The target is a transcriptional regulator of the BolA protein family from Gammaproteobacteria.

Target sequence: MSNSRVERIQATINTALQPDFLDIIDDSQAHAGDPGAQNGAGHYVVSIVSKQFVGCSMVQRHRLVYDALASFMPTEIHALRIKALTPDEKALKA

Starting nanobody (VHH), numbered sequentially along the chain: EVQLVESGGGVVQPGRSLRLSCAASGFTLDDSFMHWVRQAPGKGLEWIGNILGPKFRAYNPSLKSLVTISRDDSTNTLYLQMNSLRAEDTAIYYCARVNNLDHIPFGANAEYDSWGKGTLVTVSS

Predicted complex (target, then binder):
């Protein structure tokens, strides 16, 4: 079986951050004119809930996601939008 | 007040190395995407690379083997090491900040919210 880029991103995040919830949207069509997109690199929206964000500021949560996905950048991922919550924060927004 | 001041430019011979500095004040480098971008005479902006926090680095693939970005948190200073300089590396070099972490952290299309005035590097015999 071939693994899509989204599947590889999911596997990488699952290993690094062990999320309770993970959703990845490929948003590349909306940004096809960006310089990185000419090599097939994409825009992704990552919605993630993880206990590892407890006690972390929004900046620190972004760092954790960027660190996990560093090997994909800039050639496979050239932009991220990150929605990062703790399990308690997710429960309050439900 | 946010300030970025680049230094270390000048005239260098082809094949030499050069390290540029960017002194930052008004914020901590560790908290923002910091970038190096350059503009050759008569050309558009070309992204060199960026740094975020203790681990994250990304580089323009065409320049990856020639450049290294680092920072010294004790002096709040960003660095660009350039090796094997060529005439085509002649440009004004800028450090720039992106404070919005939610979107495009790469390329000339990033939403840079602060810029230095630049430092000129001329590669010439």
């Amino acid at each position: 079986m071939s693994n899509s880029r989204v599947e590889r991103i999911q596997a990488t995040i699952n290993t690094a951050l062990q999320p309770d919830f993970l959703d990845i949207i490929d948003d590349s069509q909306a940004h096809a004119g960006d310089p990185g997109a000419q090599n097939g690199a994409g825009h992704y929206v990552v919605s993630i809930v993880s206990k590892q964000f407890v006690g972390c500021s929004m900046v620190q949560r972004h760092r954790l996601v960027y660190d996990a996905l560093a090997s994909f950048m800039p050639t496979e991922i050239h932009a991220l939008r990150i929605k990062a919550l703790t399990p308690d924060e997710k429960a309050l927004k439900a | 007040e946010v300030q970025l001041v680049e230094s270390g430019g000048g005239v260098v011979q082809p094949g030499r190395s050069l390290r540029l500095s960017c002194a930052a004040s008004g914020f901590t480098l560790d908290d923002s995407f910091m970038h190096w971008v350059r503009q050759a005479p008569g050309k558009g902006l070309e992204w060199i690379g960026n740094i975020l926090g203790p681990k994250f680095r990304a580089y323009n693939p065409s320049l990856k083997s020639l450049v290294t970005i680092s920072r010294d948190d004790s002096t709040n200073t960003l660095y660009l090491q350039m090796n094997s300089l060529r005439a085509e590396d002649t440009a004004i070099y800028y450090c720039a900040r992106v404070n919005n972490l939610d979107h495009i952290p790469f390329g000339a299309n990033a939403e840079y919210d602060s810029w230095g005035k630049g430092t000129l590097v001329t590669v010439s015999s």

All structures, and all verdicts on whether a mutation strengthened, weakened or preserved binding, were computed rather than measured.

The first mutant carried Gly53→Asn in the binder's CDR2, and its predicted binding, set against the starting design, was in a word worse. Glycine had only grazed target Arg63, and with asparagine the complex could not be modelled reliably. The loop may need glycine's small size or backbone freedom.

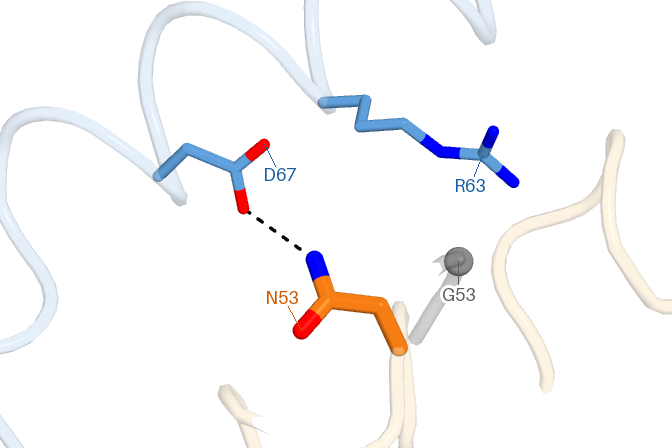
Gly53→Asn, with the old residue in gray, the new one in orange and target Arg63 and Asp67 in blue. Each close-up shows one of several predicted models, with close polar atoms joined by dashes; the text follows the consensus of the predictions, so the two can differ.

The Asp102→Asn mutant, in CDR3, showed essentially unchanged predicted binding. The amide kept the hydrogen bond to target His62, suggesting that this contact did not require a negative charge. Binder Ile104 also settled against target His78, without evident benefit.

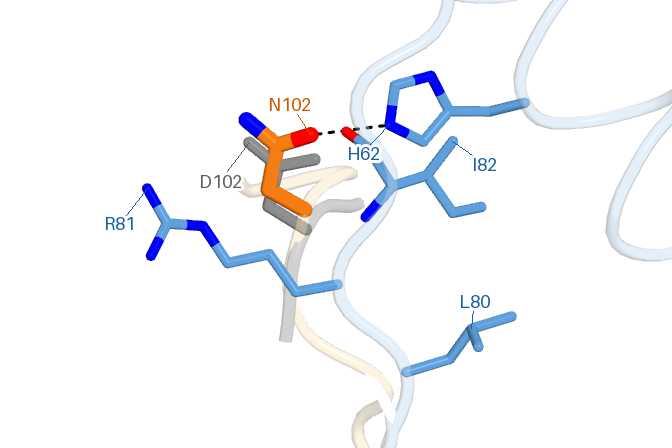
Asp102→Asn beside target His62, Leu80, Arg81 and Ile82.

After Lys55→Arg in CDR2, the binder was expected to bind much as before. Lysine had rested against target Asp67, whereas arginine kept the positive charge but hardly reached it. Close packing there seemed to matter little.

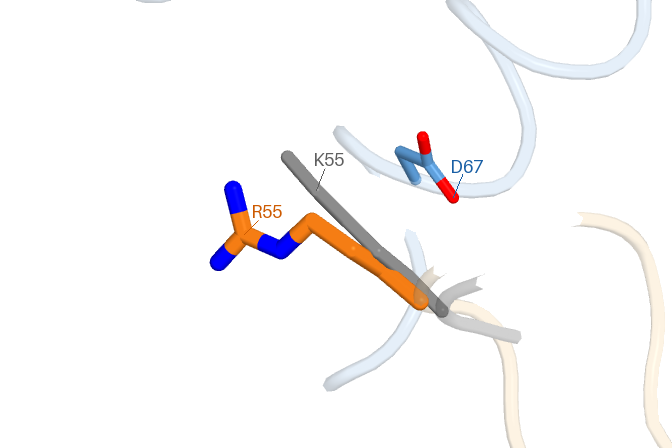
Lys55→Arg beside target Asp67.

Predicted affinity after Phe56→Ile in CDR2 stood below that of the current lead, still the starting design. The ring had lain across target Tyr66, Ala70 and Met73, and the mutant had no dependable docking position. Isoleucine is also hydrophobic, so this patch probably needed the reach and flat face of the ring.

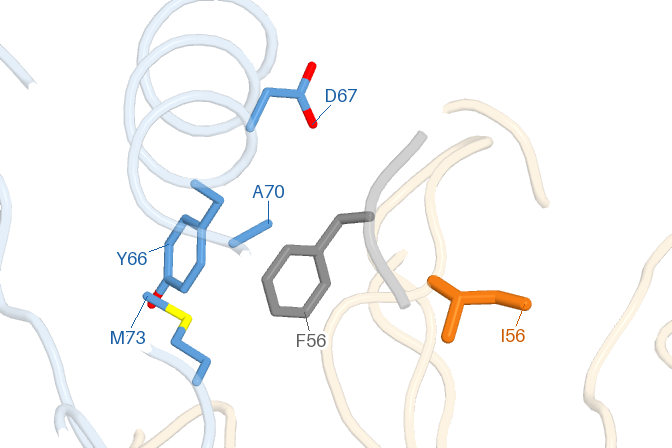
Phe56→Ile laid onto the earlier design's pose, with target Tyr66, Asp67, Ala70 and Met73.

In a word, the prediction for Asp102→Val was neutral. Valine gave up the hydrogen bond to target His62 and only brushed target Tyr66, Leu80 and Arg81, while binder Phe106 lost its packing against target Pro74. The hydrogen bond therefore looked dispensable.

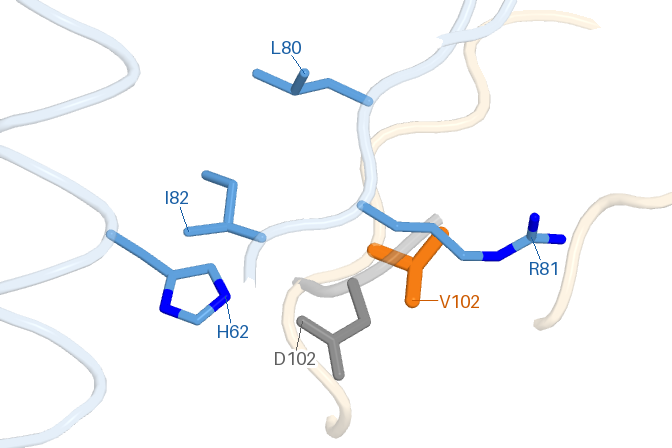
Asp102→Val with target His62, Leu80, Arg81 and Ile82.

The His103→Asn mutant, in CDR3, showed about the same modelled binding as the current lead. A backbone-to-backbone hydrogen bond with target Leu80 gave way to a hydrogen bond with His43 on another target strand. One polar contact may simply have offset the other.

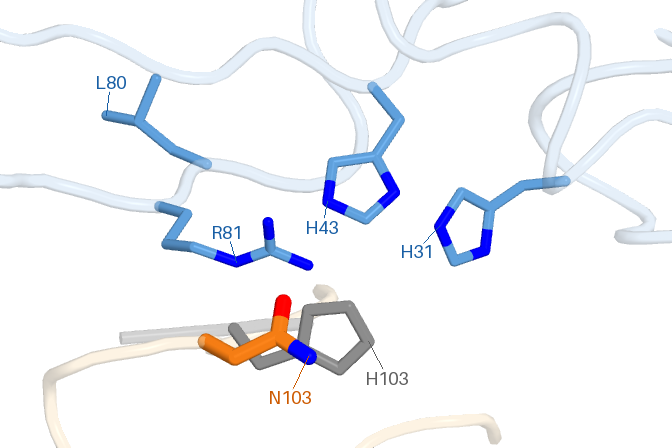
His103→Asn among target His31, His43, Leu80 and Arg81.

After Phe33→Ile in CDR1, the binder was predicted to bind more loosely. Phenylalanine had packed against Tyr66 on the target helix, and with isoleucine no convincing complex emerged. As at binder position 56, a branched aliphatic side chain appeared to be a poor substitute for a ring beside this tyrosine.

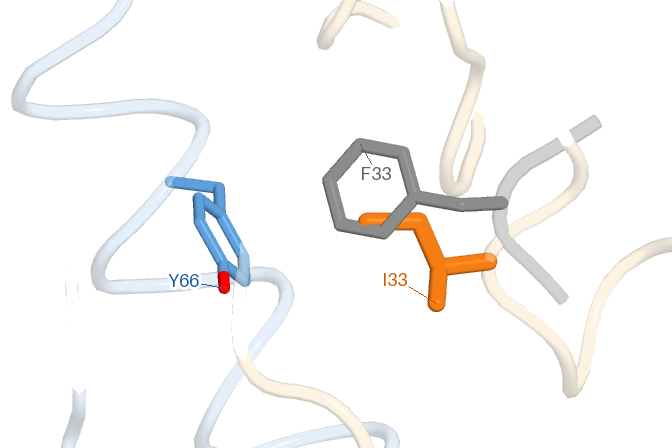
Phe33→Ile next to target Tyr66.

Computed affinity after Phe106→Pro in CDR3 fell below that of the current lead. Phenylalanine had nestled against Met73, Pro74 and His78 in a target loop, and the mutant could not be placed with confidence. Proline both removes the aromatic surface and constrains the backbone, and either could have been responsible.

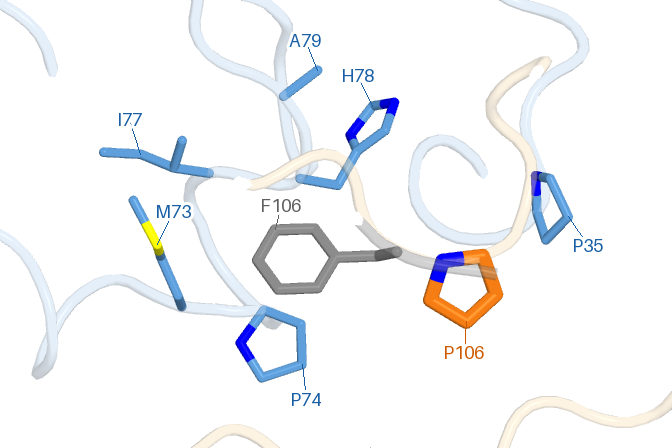
Phe106→Pro laid onto the earlier design's pose, with target Pro35, Met73, Pro74 and His78.

Summed up in a word, the predicted binding with Asn109→Asp in CDR3 was better. Aspartate kept the contact with target Pro35 and added a hydrogen bond to target His78, for which a carboxylate is a good acceptor. Elsewhere, binder Asp102 gained packing against target His62 and a hydrogen bond to the backbone of target Ile82, and binder Ile104 met target His78. These gains apparently outweighed the like charge of nearby target Asp34. This mutant became the current lead.

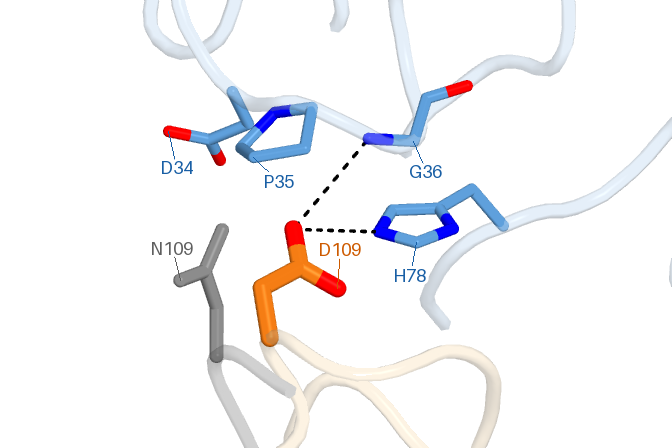
Asn109→Asp with target Asp34, Pro35, Gly36 and His78.

The Asp102→Glu mutant, made on that new lead, showed poorer predicted binding. Aspartate had hydrogen-bonded to target His62 and the Ile82 backbone and lain against target His62 and Arg81, but glutamate only skimmed these residues. Binder Leu101 lost its backbone hydrogen bond to target Tyr66 and binder Ile104 left target His78, although binder Phe106 gained contact with that tyrosine. With the charge unchanged, the extra length was the likely problem.

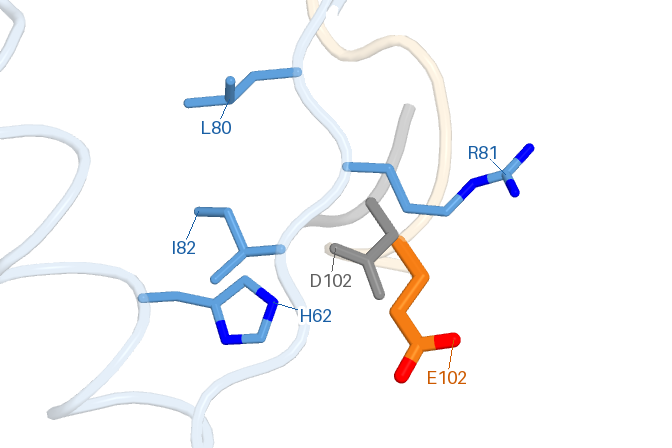
Asp102→Glu beside target His62, Leu80, Arg81 and Ile82.

After Lys55→Arg was tried again, now alongside Asp109, the binder was expected to bind about as well as the current lead. This time arginine kept the packing against target Asp67 and formed a salt bridge with it. Binder Ala58 reached target Met73, binder Ile104 traded target His43 for Tyr66, and binder Asp102 stopped packing against target His62. The salt bridge brought no clear net gain, and lysine was retained.

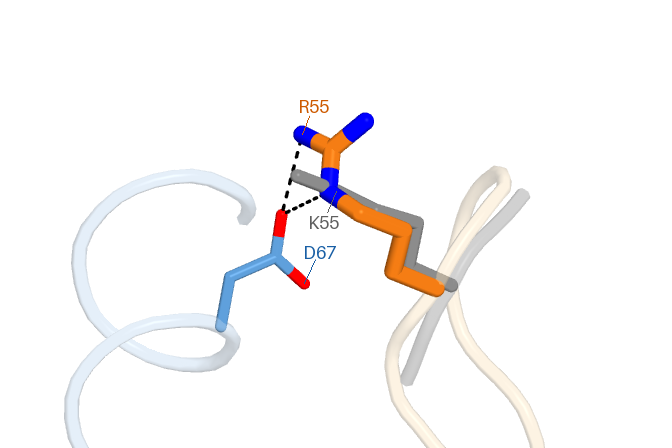
Lys55→Arg in the Asp109 background, with target Asp67.

Modelled affinity after Leu101→Pro in CDR3 stood below that of the current lead. Leucine had pressed against target Val59 and His62 while its backbone hydrogen-bonded to target Tyr66, and with proline the binding mode became uncertain. Proline has less reach, no amide hydrogen and a stiffer backbone, any of which might have unsettled the loop.

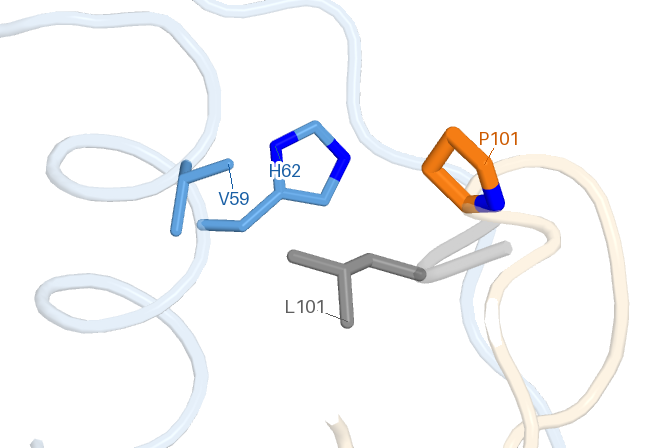
Leu101→Pro laid onto the earlier design's pose, with target Val59 and His62.

For Phe33→Val, the one-word prediction was worse. Where phenylalanine had sat against target Tyr66, valine yielded no trustworthy model of the complex. Together with the isoleucine result, this suggested that hydrophobicity alone was not enough at this position.

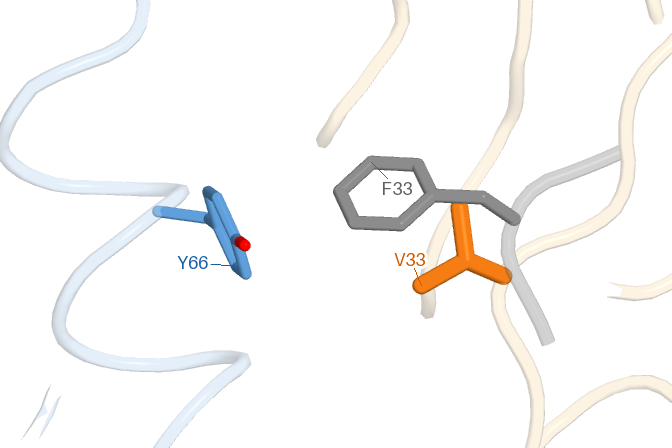
Phe33→Val next to target Tyr66.

The Pro105→Arg mutant, in CDR3, showed far better predicted binding. Both residues packed against target Ala79, so that contact did not explain the gain. Nearby, binder Asp102 exchanged its hydrogen bonds to target His62 and Ile82, and its packing against target Arg81, for a backbone-to-backbone bond with Ile82. Binder His103 took up the contact with Arg81, and binder Ala58 met target Met73. Removing proline may have freed CDR3 to pair with the target strand, though the added charge could also have helped. The mutation was carried forward with Asp109.

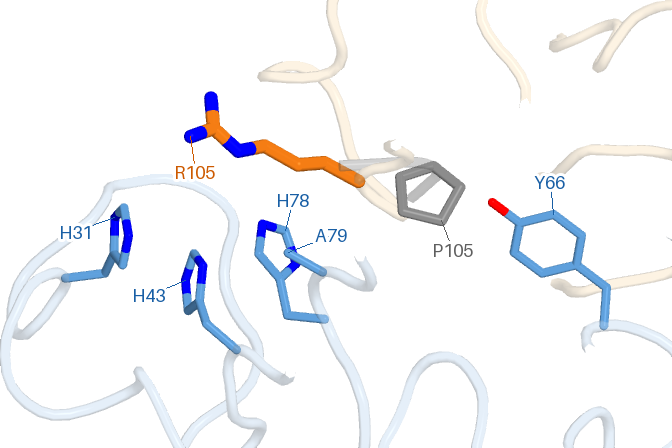
Pro105→Arg among target His31, His43, Tyr66, His78 and Ala79.

After His103→Asp, the binder was predicted to hold the target more loosely than the current lead did. Aspartate still lay against target Arg81, binder Leu101 gained a backbone hydrogen bond to target His62, and binder Phe106 reached target Tyr66. These contacts did not account for the loss, and an acid beside an arginine was evidently no guarantee of improvement.

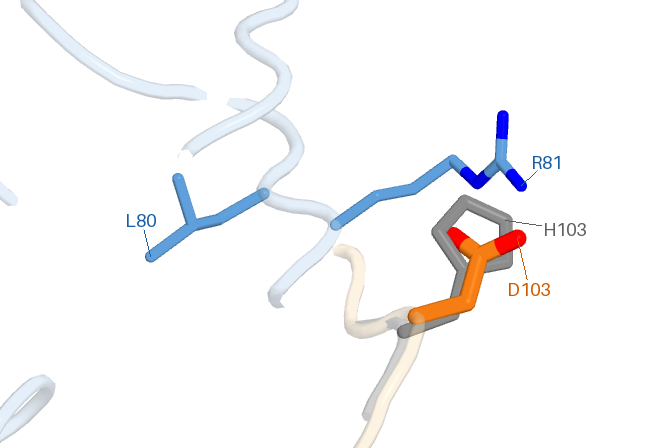
His103→Asp with target Leu80 and Arg81.

Predicted affinity after Asp102→Ala rose above that of the current lead, and the mutation was kept. Alanine gave up the packing against target His62 but preserved the backbone pairing with target Ile82. Once the main chain supplied that bond, the carboxylate may have cost more to strip of water than it returned. That reading fitted the neutral asparagine and valine and the unfavorable glutamate, although those were tested on earlier leads.

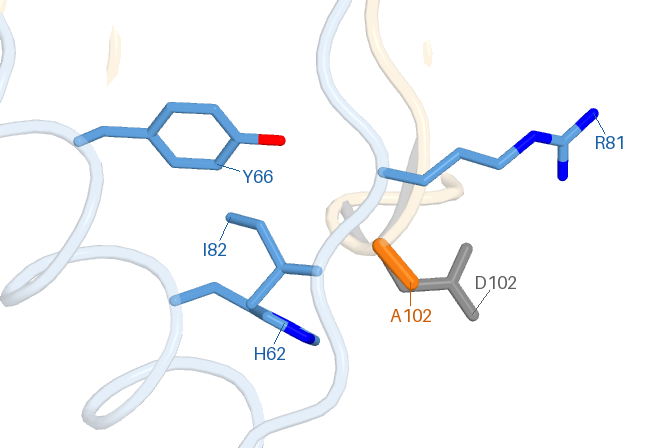
Asp102→Ala with target His62, Tyr66, Arg81 and Ile82.

The best design overall was Asp102→Ala/Pro105→Arg/Asn109→Asp, which had a confidently modelled interface and was predicted to bind far better than the starting nanobody.

Final sequence: EVQLVESGGGVVQPGRSLRLSCAASGFTLDDSFMHWVRQAPGKGLEWIGNILGPKFRAYNPSLKSLVTISRDDSTNTLYLQMNSLRAEDTAIYYCARVNNLAHIRFGADAEYDSWGKGTLVTVSS

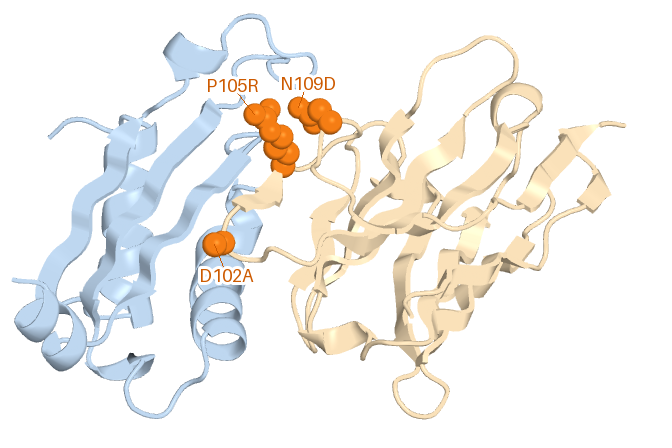
The whole final complex, with the target in pale blue, the binder in pale orange and the side chains of binder Ala102, Arg105 and Asp109 as orange spheres.

The predictions favored a binder that covered the target's helix and adjoining loop with large hydrophobic side chains: Phe33 and Phe56 around target Tyr66, Phe106 against target Met73, Pro74 and His78, and Leu101 against target Val59 and His62. Binder Asp30 and Asp31 formed salt bridges with target Arg63, and framework Trp47 and Pro61 met target Pro74, but these positions were never varied.

In CDR3, the favored arrangement paired the backbone of binder residues 102, 104 and 106 with that of target Ile82, Leu80 and His78. It went with a small, neutral side chain at 102, aspartate at 109 to hydrogen-bond with target His78, and arginine at 105, which in the final model also formed a salt bridge with target Asp34. Arginine at binder position 55 and asparagine at 103 were tolerated without benefit. The predictions argued against branched aliphatic residues at binder positions 33 and 56, proline at 101 or 106, glutamate at 102, aspartate at 103, and asparagine in place of Gly53.